# Nanobody mutations against a Janibacter DUF4878 protein

The site on this DUF4878 domain-containing protein from Janibacter posed a mixed chemical problem. Its helices and strands presented hydrophobic side chains, which favor burial, alongside acidic ones, which are costly to strip of water. All structures and binding outcomes described here were computed, and none was measured.

Target sequence: MKKIATIIAASALTIGLAGCGGGNDAEKTVETFGQALKDKDFKTVCDTIDPELVKTIEAGSPDGQSCADAMKASEDELTGEIGEDDEINIVKSEIAEDEKTATVTVKNKDDKEQDIKLKKVEDSWKITF

Starting nanobody: QVQLQESGGGLVQAGGSLRLSCAASGRTYLIVEIGWFRQAPGTEREFVAAIKVGSGSTYYADSVKGRFTISIDKAKNTVYLQMNSLKPEDTAVYYCAAANILNIFGPYVYWGQGTQVTVSS

The predicted pose of the binder on its target:
């Protein structure tokens, strides 16, 4: 029997001041990542995450598979739960003063918030873990 | 798949300390977060602490901030929960849980069997 628990993050509304610039690229990366998970587009999942994590996944996979192939091999573990109505619900975001890191806060279907951290790599926002 | 095994539970007097361990084995390379939850009889399971495997960022429930510390030894695929200044209300079964990158927005998908912590007054 699978145990299902709501994603629980200890982070509260820790960001009091959102960066100016609506529709920022950090939020777009989170939306792209979520849509890619929903679509089982594992190449895009791997393109939206920290390249160092991609290297770790590839080094750890049994046959030295690409990141996308390693995720494909585990797709039966994907629950499909992204958020209410299968959409990412972004509550807020904050880009740090150096514009190298960002936090995007999302809300799951149980109204609980989760902070997604990102860093900028070669002018693109990548999700970190 | 991934297997999680908790250890380190037991009986301790109020004010005392315990360290819980969660050893992860199997397909661990997709795991991005490991956390601790607890459940006392007749209550809902509640979040205690979590750590991001890559960044090392930590998160705590308000009820344990300043008393509990979560850490990770990546070489051993083991997460620890150091519990200090224990109170009777910390009495519960403590569960280790892990999220993989495929389900980061959804529920934790891997769970251990739990370890009992009992804090006597």
């Amino acid at each position: 029997m699978k145990k299902i628990a709501t994603i629980i993050a200890a982070s509260a509304l820790t960001i009091g001041l959102a960066g100016c610039g609506g529709g920022n690229d950090a939020e777009k990366t989170v939306e792209t990542f979520g849509q890619a998970l929903k679509d089982k587009d594992f190449k895009t999942v791997c393109d939206t995450i920290d390249p160092e994590l991609v290297k770790t996944i590839e080094a750890g996979s049994p046959d030295g598979q690409s990141c996308a192939d390693a995720m494909k091999a585990s797709e039966d573990e994907l629950t499909g739960e992204i958020g209410e109505d299968d959409e990412i619900n972004i509550v807020k975001s904050e880009i740090a003063e150096d514009e190298k890191t960002a936090t995007v806060t999302v809300k799951n279907k149980d109204d609980k918030e989760q902070d997604i951290k990102l860093k900028k790599v070669e002018d693109s926002w990548k999700i970190t873990f | 798949q991934v297997q999680l095994q908790e250890s380190g539970g037991g009986l301790v007097q109020a004010g005392g300390s315990l360290r819980l361990s969660c050893a992860a084995s199997g397909r661990t390379y997709l795991i991005v977060e490991i956390g601790w939850f607890r459940q006392a009889p007749g209550t809902e399971r509640e979040f205690v602490a979590a750590i991001k495997v890559g960044s090392g960022s930590t998160y705590y429930a308000d009820s344990v901030k300043g008393r509990f510390t979560i850490s990770i030894d990546k070489a051993k695929n083991t997460v620890y929960l150091q519990m200090n200044s224990l109170k009777p209300e910390d009495t519960a079964v403590y569960y280790c849980a892990a999220a993989n990158i495929l389900n980061i927005f959804g529920p934790y998908v891997y769970w251990g069997q739990g370890t009992q912590v009992t804090v006597s007054s």

In the starting model, binder CDR3 residues I101, L102, I104 and F105 lay against hydrophobic target residues, while binder R27, N100 and Y110 made polar contacts with target E77. Each design was built on and compared with the template, the best design up to that point.

## R27P+K52V

Predicted affinity after R27P+K52V stayed near that of the template. Binder P27 gave up the salt bridge to target E77 and the hydrogen bond to S74, while binder V52 settled against target F129 in a shifted pose. New packing may have offset the polar losses. Neither mutation was kept.

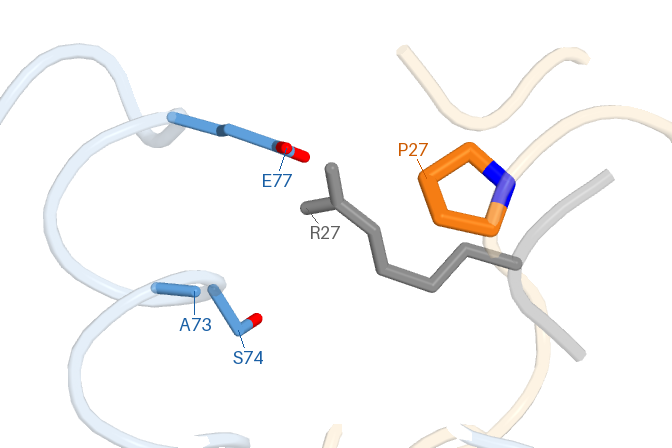
R27P is shown with the old side chain in gray, the new one in orange, and target A73, S74 and E77 in blue. Each close-up shows one of several predicted models, with close polar atoms joined by dashes; the text follows the consensus of the predictions, so the two can differ.

## Y29Q+N103P+F105L

Y29Q+N103P+F105L was evaluated for binding, and the prediction was unfavorable. Binder F105 had reached a hydrophobic pocket including target F33, L37, I88 and I116, whereas leucine lay against E81. The pose shifted, binder P103 lost the hydrogen bonds to target E77 and T79, and binder Q29 only grazed the target. Poorer pocket filling was one plausible cause, and the template stood.

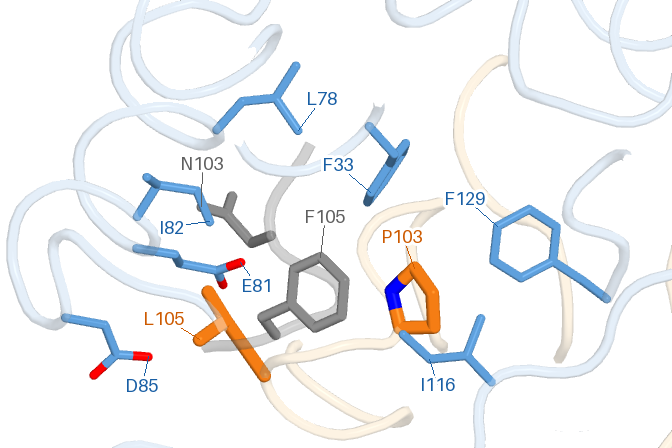
F105L and N103P are shown with target F33, L78, E81, I116 and F129.

## Y29F+L30E

The predicted binding outlook for Y29F+L30E was neutral. Binder F29 still touched target I57 and G60 without its hydroxyl. As the pose moved, binder E30 exchanged contact with target I57 for packing against M71 and a hydrogen bond to S74, which may have helped accommodate its charge. The pair was set aside.

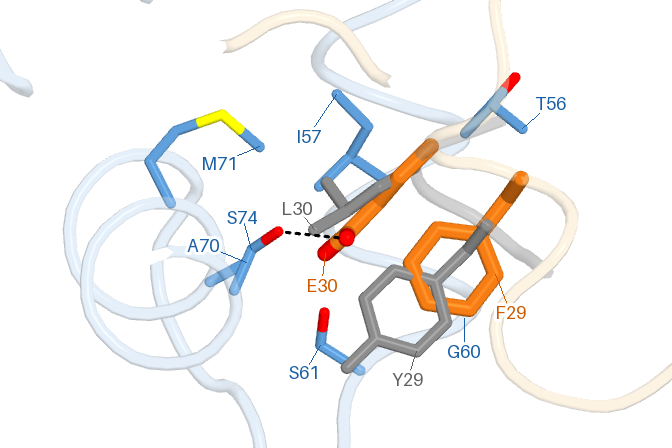
Y29F and L30E appear with target I57, G60, M71 and S74.

## V32T+N100S

The computed binding call for V32T+N100S was essentially no change. Binder T32, similar in shape to valine, stayed against target F129, and binder S100 preserved the hydrogen bond to target E77. Both apparently did the work of the original residues, but neither was carried forward.

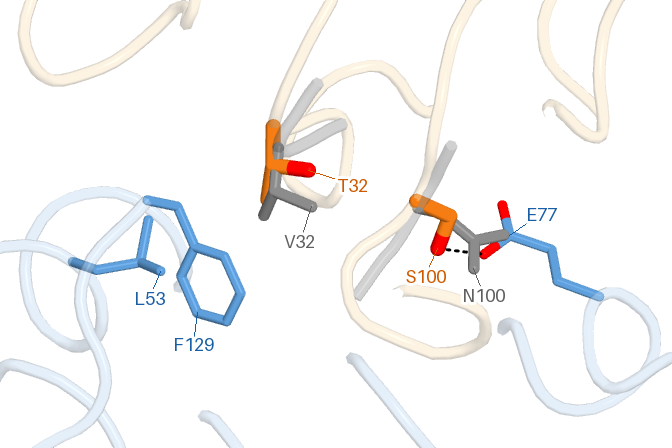
V32T and N100S are shown with target L53, E77 and F129.

## Y29L+V53N+G54L

Modelled affinity was roughly maintained following Y29L+V53N+G54L. Binder L29 retained only target G60 from the tyrosine's patch, and binder N53 had no stable partner. In a shifted pose, binder L54 traded a backbone hydrogen bond with target F129 for packing against L53, so gains and losses may have cancelled. The template was unchanged.

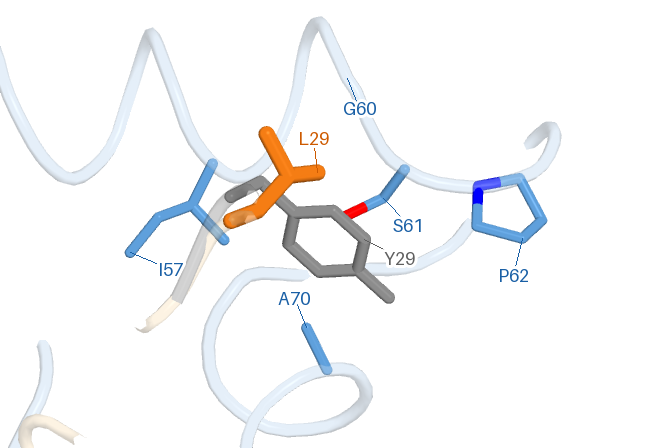
Y29L appears with target I57, G60, S61 and P62.

## Y59D+I101Q+I104M

When Y59D+I101Q+I104M was assessed, the binding prediction was strongly unfavorable. Binder Y59 had made no lasting contact, but I101 had nestled among target F33, I49, M71 and F129, and binder I104 had also met target F33. The mutant could not be placed reliably, so its contacts were unknown. A polar glutamine in those hydrophobic surroundings was a plausible cause. All three mutations were dropped.

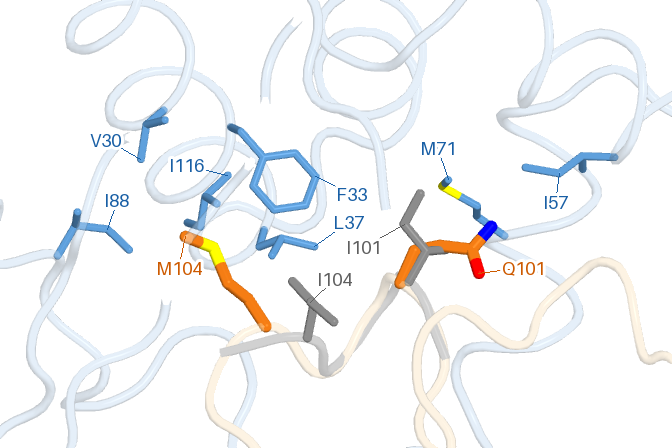
I101Q and I104M are shown with target F33, L37, M71 and I116.

## K52S+G106E

For K52S+G106E, the modelled binding outlook was positive. Binder K52 had only brushed the target, whereas the small serine hydrogen-bonded to the backbone of target F129. Binder E106 added packing against target E81, N108 and K109, despite the like charge of nearby target D110. These gains apparently outweighed the backbone hydrogen bonds lost by binder G54 and S55. This design became the template.

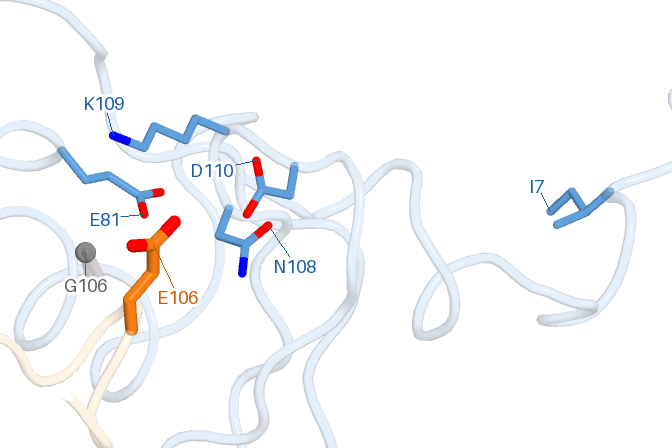
G106E appears with target E81, N108, K109 and D110.

## L102P+E106D+Y110T

The predicted binding call for L102P+E106D+Y110T was a large loss. The shorter binder D106 scarcely reached target N108 and K109, and binder T110 lost the hydrogen bond to target E77. Binder P102 still touched target M71, though proline may have strained the loop. No single cause was isolated, and the design was discarded.

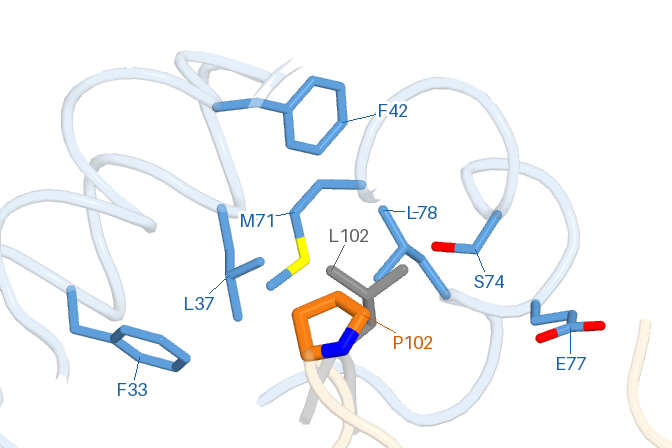
L102P is shown with target F42, M71, S74 and L78.

## L30F+N103R

Expected affinity after L30F+N103R remained about level with the template. Binder F30 extended its contacts from target I57 to A70, M71 and S74. Binder R103 kept a hydrogen bond to target T79 but lost those to the target backbone, perhaps cancelling the added packing. The template did not change.

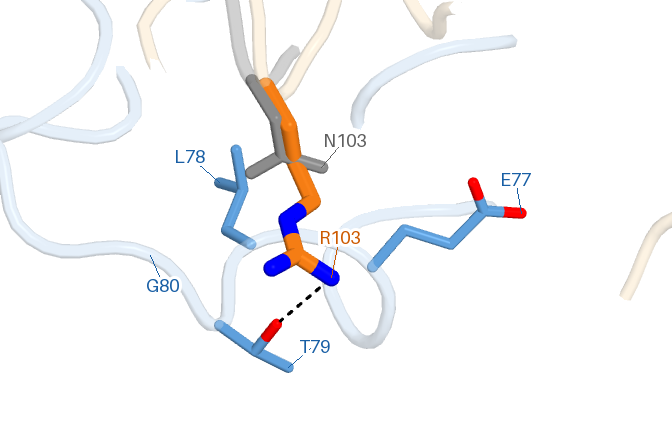
N103R appears with target E77, L78, T79 and G80.

## Y29M+I101A+F105L

Evaluation of Y29M+I101A+F105L gave an unfavorable binding prediction. Binder A101 no longer reached target F33 or M71, and binder L105 retained only target I82 from the phenylalanine's pocket. Binder M29 lost a hydrogen bond to target S74. All three replacements were nonpolar, suggesting that size and shape mattered as well as hydrophobicity. None was kept.

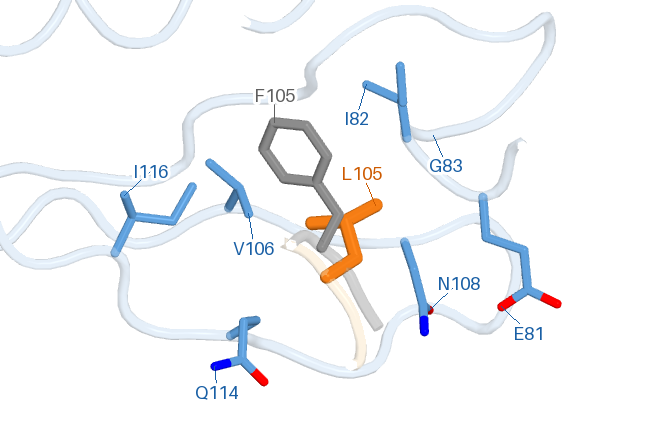
F105L is shown with target I82, V106 and I116.

## G54L+G56D+N103R

The computed binding outlook for G54L+G56D+N103R was positive. Binder L54 lay against target D50, E52 and L53, where glycine had made no stable contact, while binder D56 found no partner. With the pose shifted, binder R103 replaced its hydrogen bonds with a salt bridge to target E81, although it also approached the positive target K3. The added packing and charge pairing may both have helped. All three mutations entered the template.

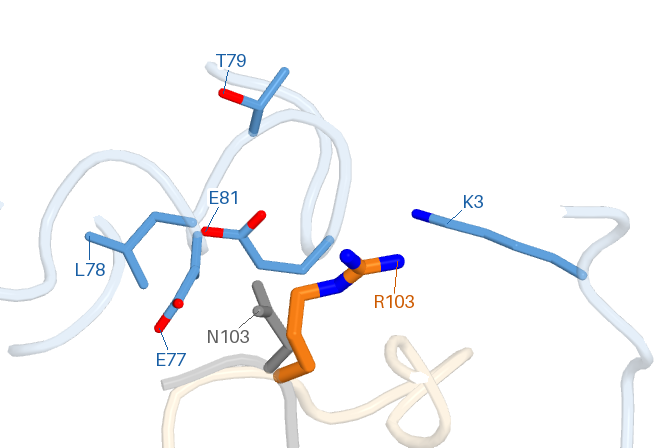
N103R appears with target K3, L78, T79 and E81.

## L30F+P107G

The modelled binding call for L30F+P107G was a gain. Binder F30 covered target A70 and S74 as well as the I57 and M71 that leucine had touched. Binder G107 shed only glancing contacts. Since L30F had earlier been part of a neutral design, any benefit from its broader ring may have depended on the new template or on glycine's flexibility. Both mutations were carried forward.

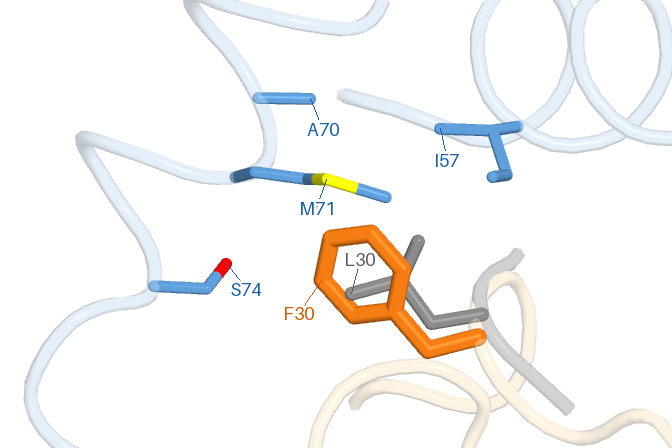
L30F is shown with target I57, A70, M71 and S74.

## Y59A+Y108P

Predicted affinity held roughly steady after Y59A+Y108P. Binder Y59 had rested on target A9, and binder Y108 had grazed target T6. Neither replacement maintained a contact, suggesting that these interactions near the target's N-terminus contributed little. The template was retained.

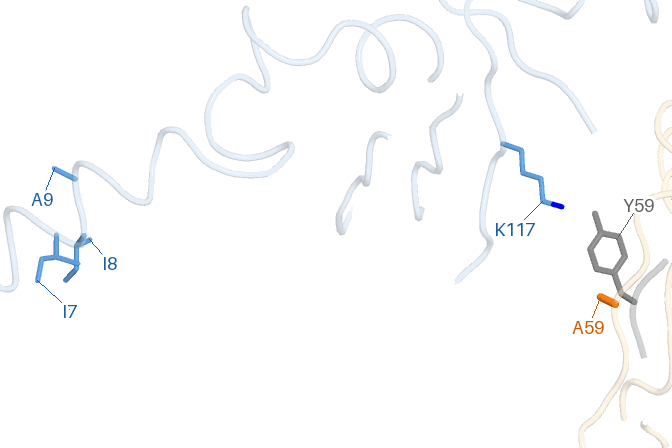
Y59A appears with target I7, I8, A9 and K117.

## I104S+Y110H

I104S+Y110H was assessed for its effect on binding, and the prediction was neutral. Binder S104 still met target F33 but lost contact with F129 and the hydrogen bond to Q114. Binder H110 no longer hydrogen-bonded to target E77. The contacts did not clearly explain why these losses were tolerated. Neither mutation was adopted.

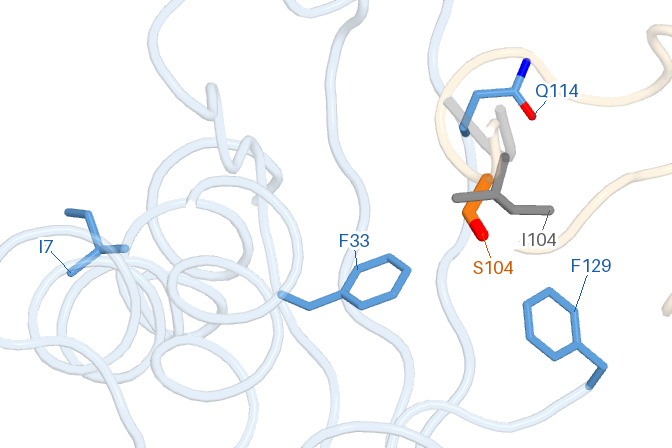
I104S is shown with target F33, Q114 and F129.

## Y29D+F105A

The predicted binding outlook for Y29D+F105A was strongly negative. Binder A105 lost the ring's packing against target F33, G34, L37, I88, V106 and I116, making only a backbone hydrogen bond to N108. Binder D29 hardly reached target I57, and the pose shifted. Removing both aromatic surfaces probably cost substantial hydrophobic burial. The design was dropped.

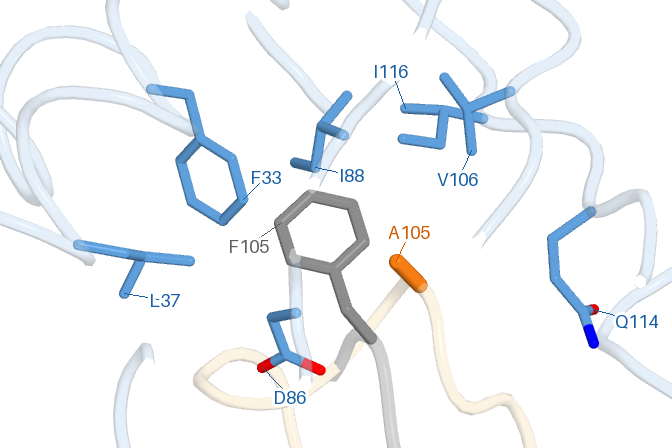
F105A appears with target F33, L37, I88, V106 and I116.

## V32L+S52F

The computed binding call for V32L+S52F was a loss. Binder L32 touched target L53 and F129, as valine had. Binder F52 leaned on target F129 but could not reproduce serine's hydrogen bond to its backbone. That missing bond, or crowding from two larger side chains, may have been responsible. The template stayed in place.

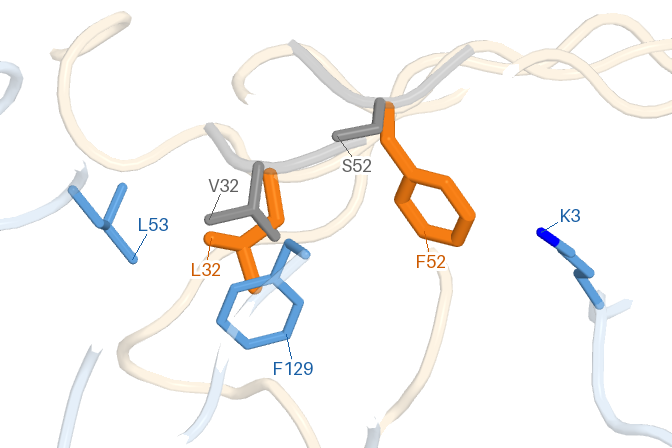
V32L and S52F are shown with target K3, L53 and F129.

## L54I+I104F+Y110R

Modelled affinity following L54I+I104F+Y110R was about the same as the template's. Binder I54 kept target E52 and L53 while exchanging D50 for F129. Binder F104 gained target I116 but lost the hydrogen bond to Q114, and binder R110 formed no lasting contact despite its charge. Extra packing may have balanced the lost hydrogen bonds. These mutations were not kept.

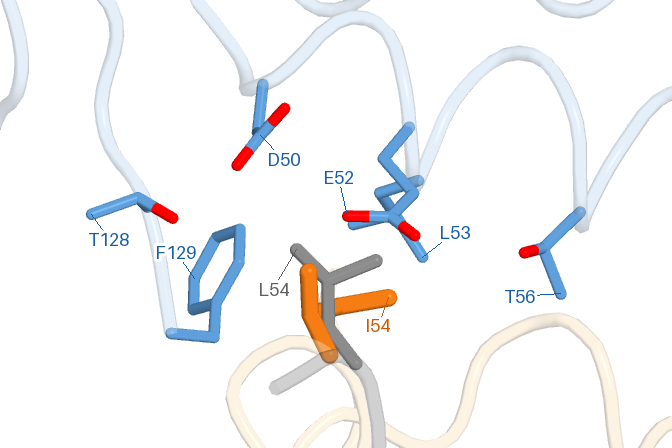
L54I appears with target D50, E52, L53 and F129.

## The final design and what the predictions favored

The best design carried L30F+K52S+G54L+G56D+N103R+G106E+P107G. It was predicted to bind far better than the starting nanobody, and its interface was modelled with confidence.

Final sequence: QVQLQESGGGLVQAGGSLRLSCAASGRTYFIVEIGWFRQAPGTEREFVAAISVLSDSTYYADSVKGRFTISIDKAKNTVYLQMNSLKPEDTAVYYCAAANILRIFEGYVYWGQGTQVTVSS

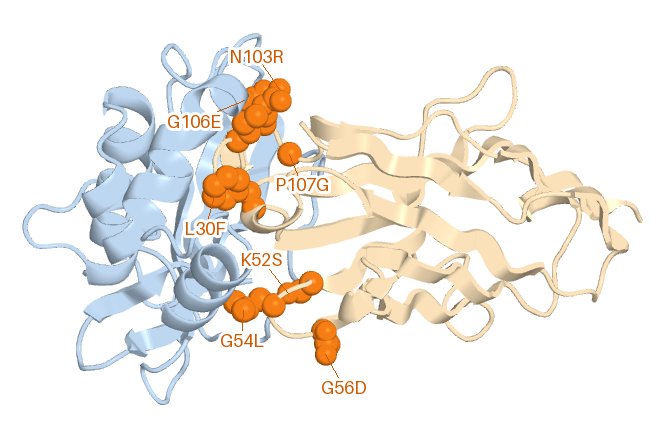
The final complex is shown with the target in pale blue, the binder in pale orange, and side chains that differ from the start as orange spheres.

The predictions favored a hydrophobic CDR3 core, with binder F105 in the pocket around target F33, L37, I88, V106 and I116, binder I101 against target F33, L53 and F129, and binder L102 against target M71. Every design that replaced one of these three was predicted to bind less well, although other mutations always accompanied the change.

Around that core, the favored binder had aromatic residues at 29 and 30 near target I57, a small hydrogen-bonding residue at 52 for the backbone of target F129, and a branched aliphatic residue at 54 against target L53. Binder R27 paired with target D76 and E77, and binder Y110 hydrogen-bonded to target E77, though both, like binder I104, were replaceable in some combinations. Binder D56, R103, E106 and G107 arrived in improved designs but were not among the final interface contacts, so their individual value remained uncertain.

The predictions argued against shrinking binder F105, making I101 small or polar, placing proline at 102 or 103, and enlarging positions 32 and 52 together.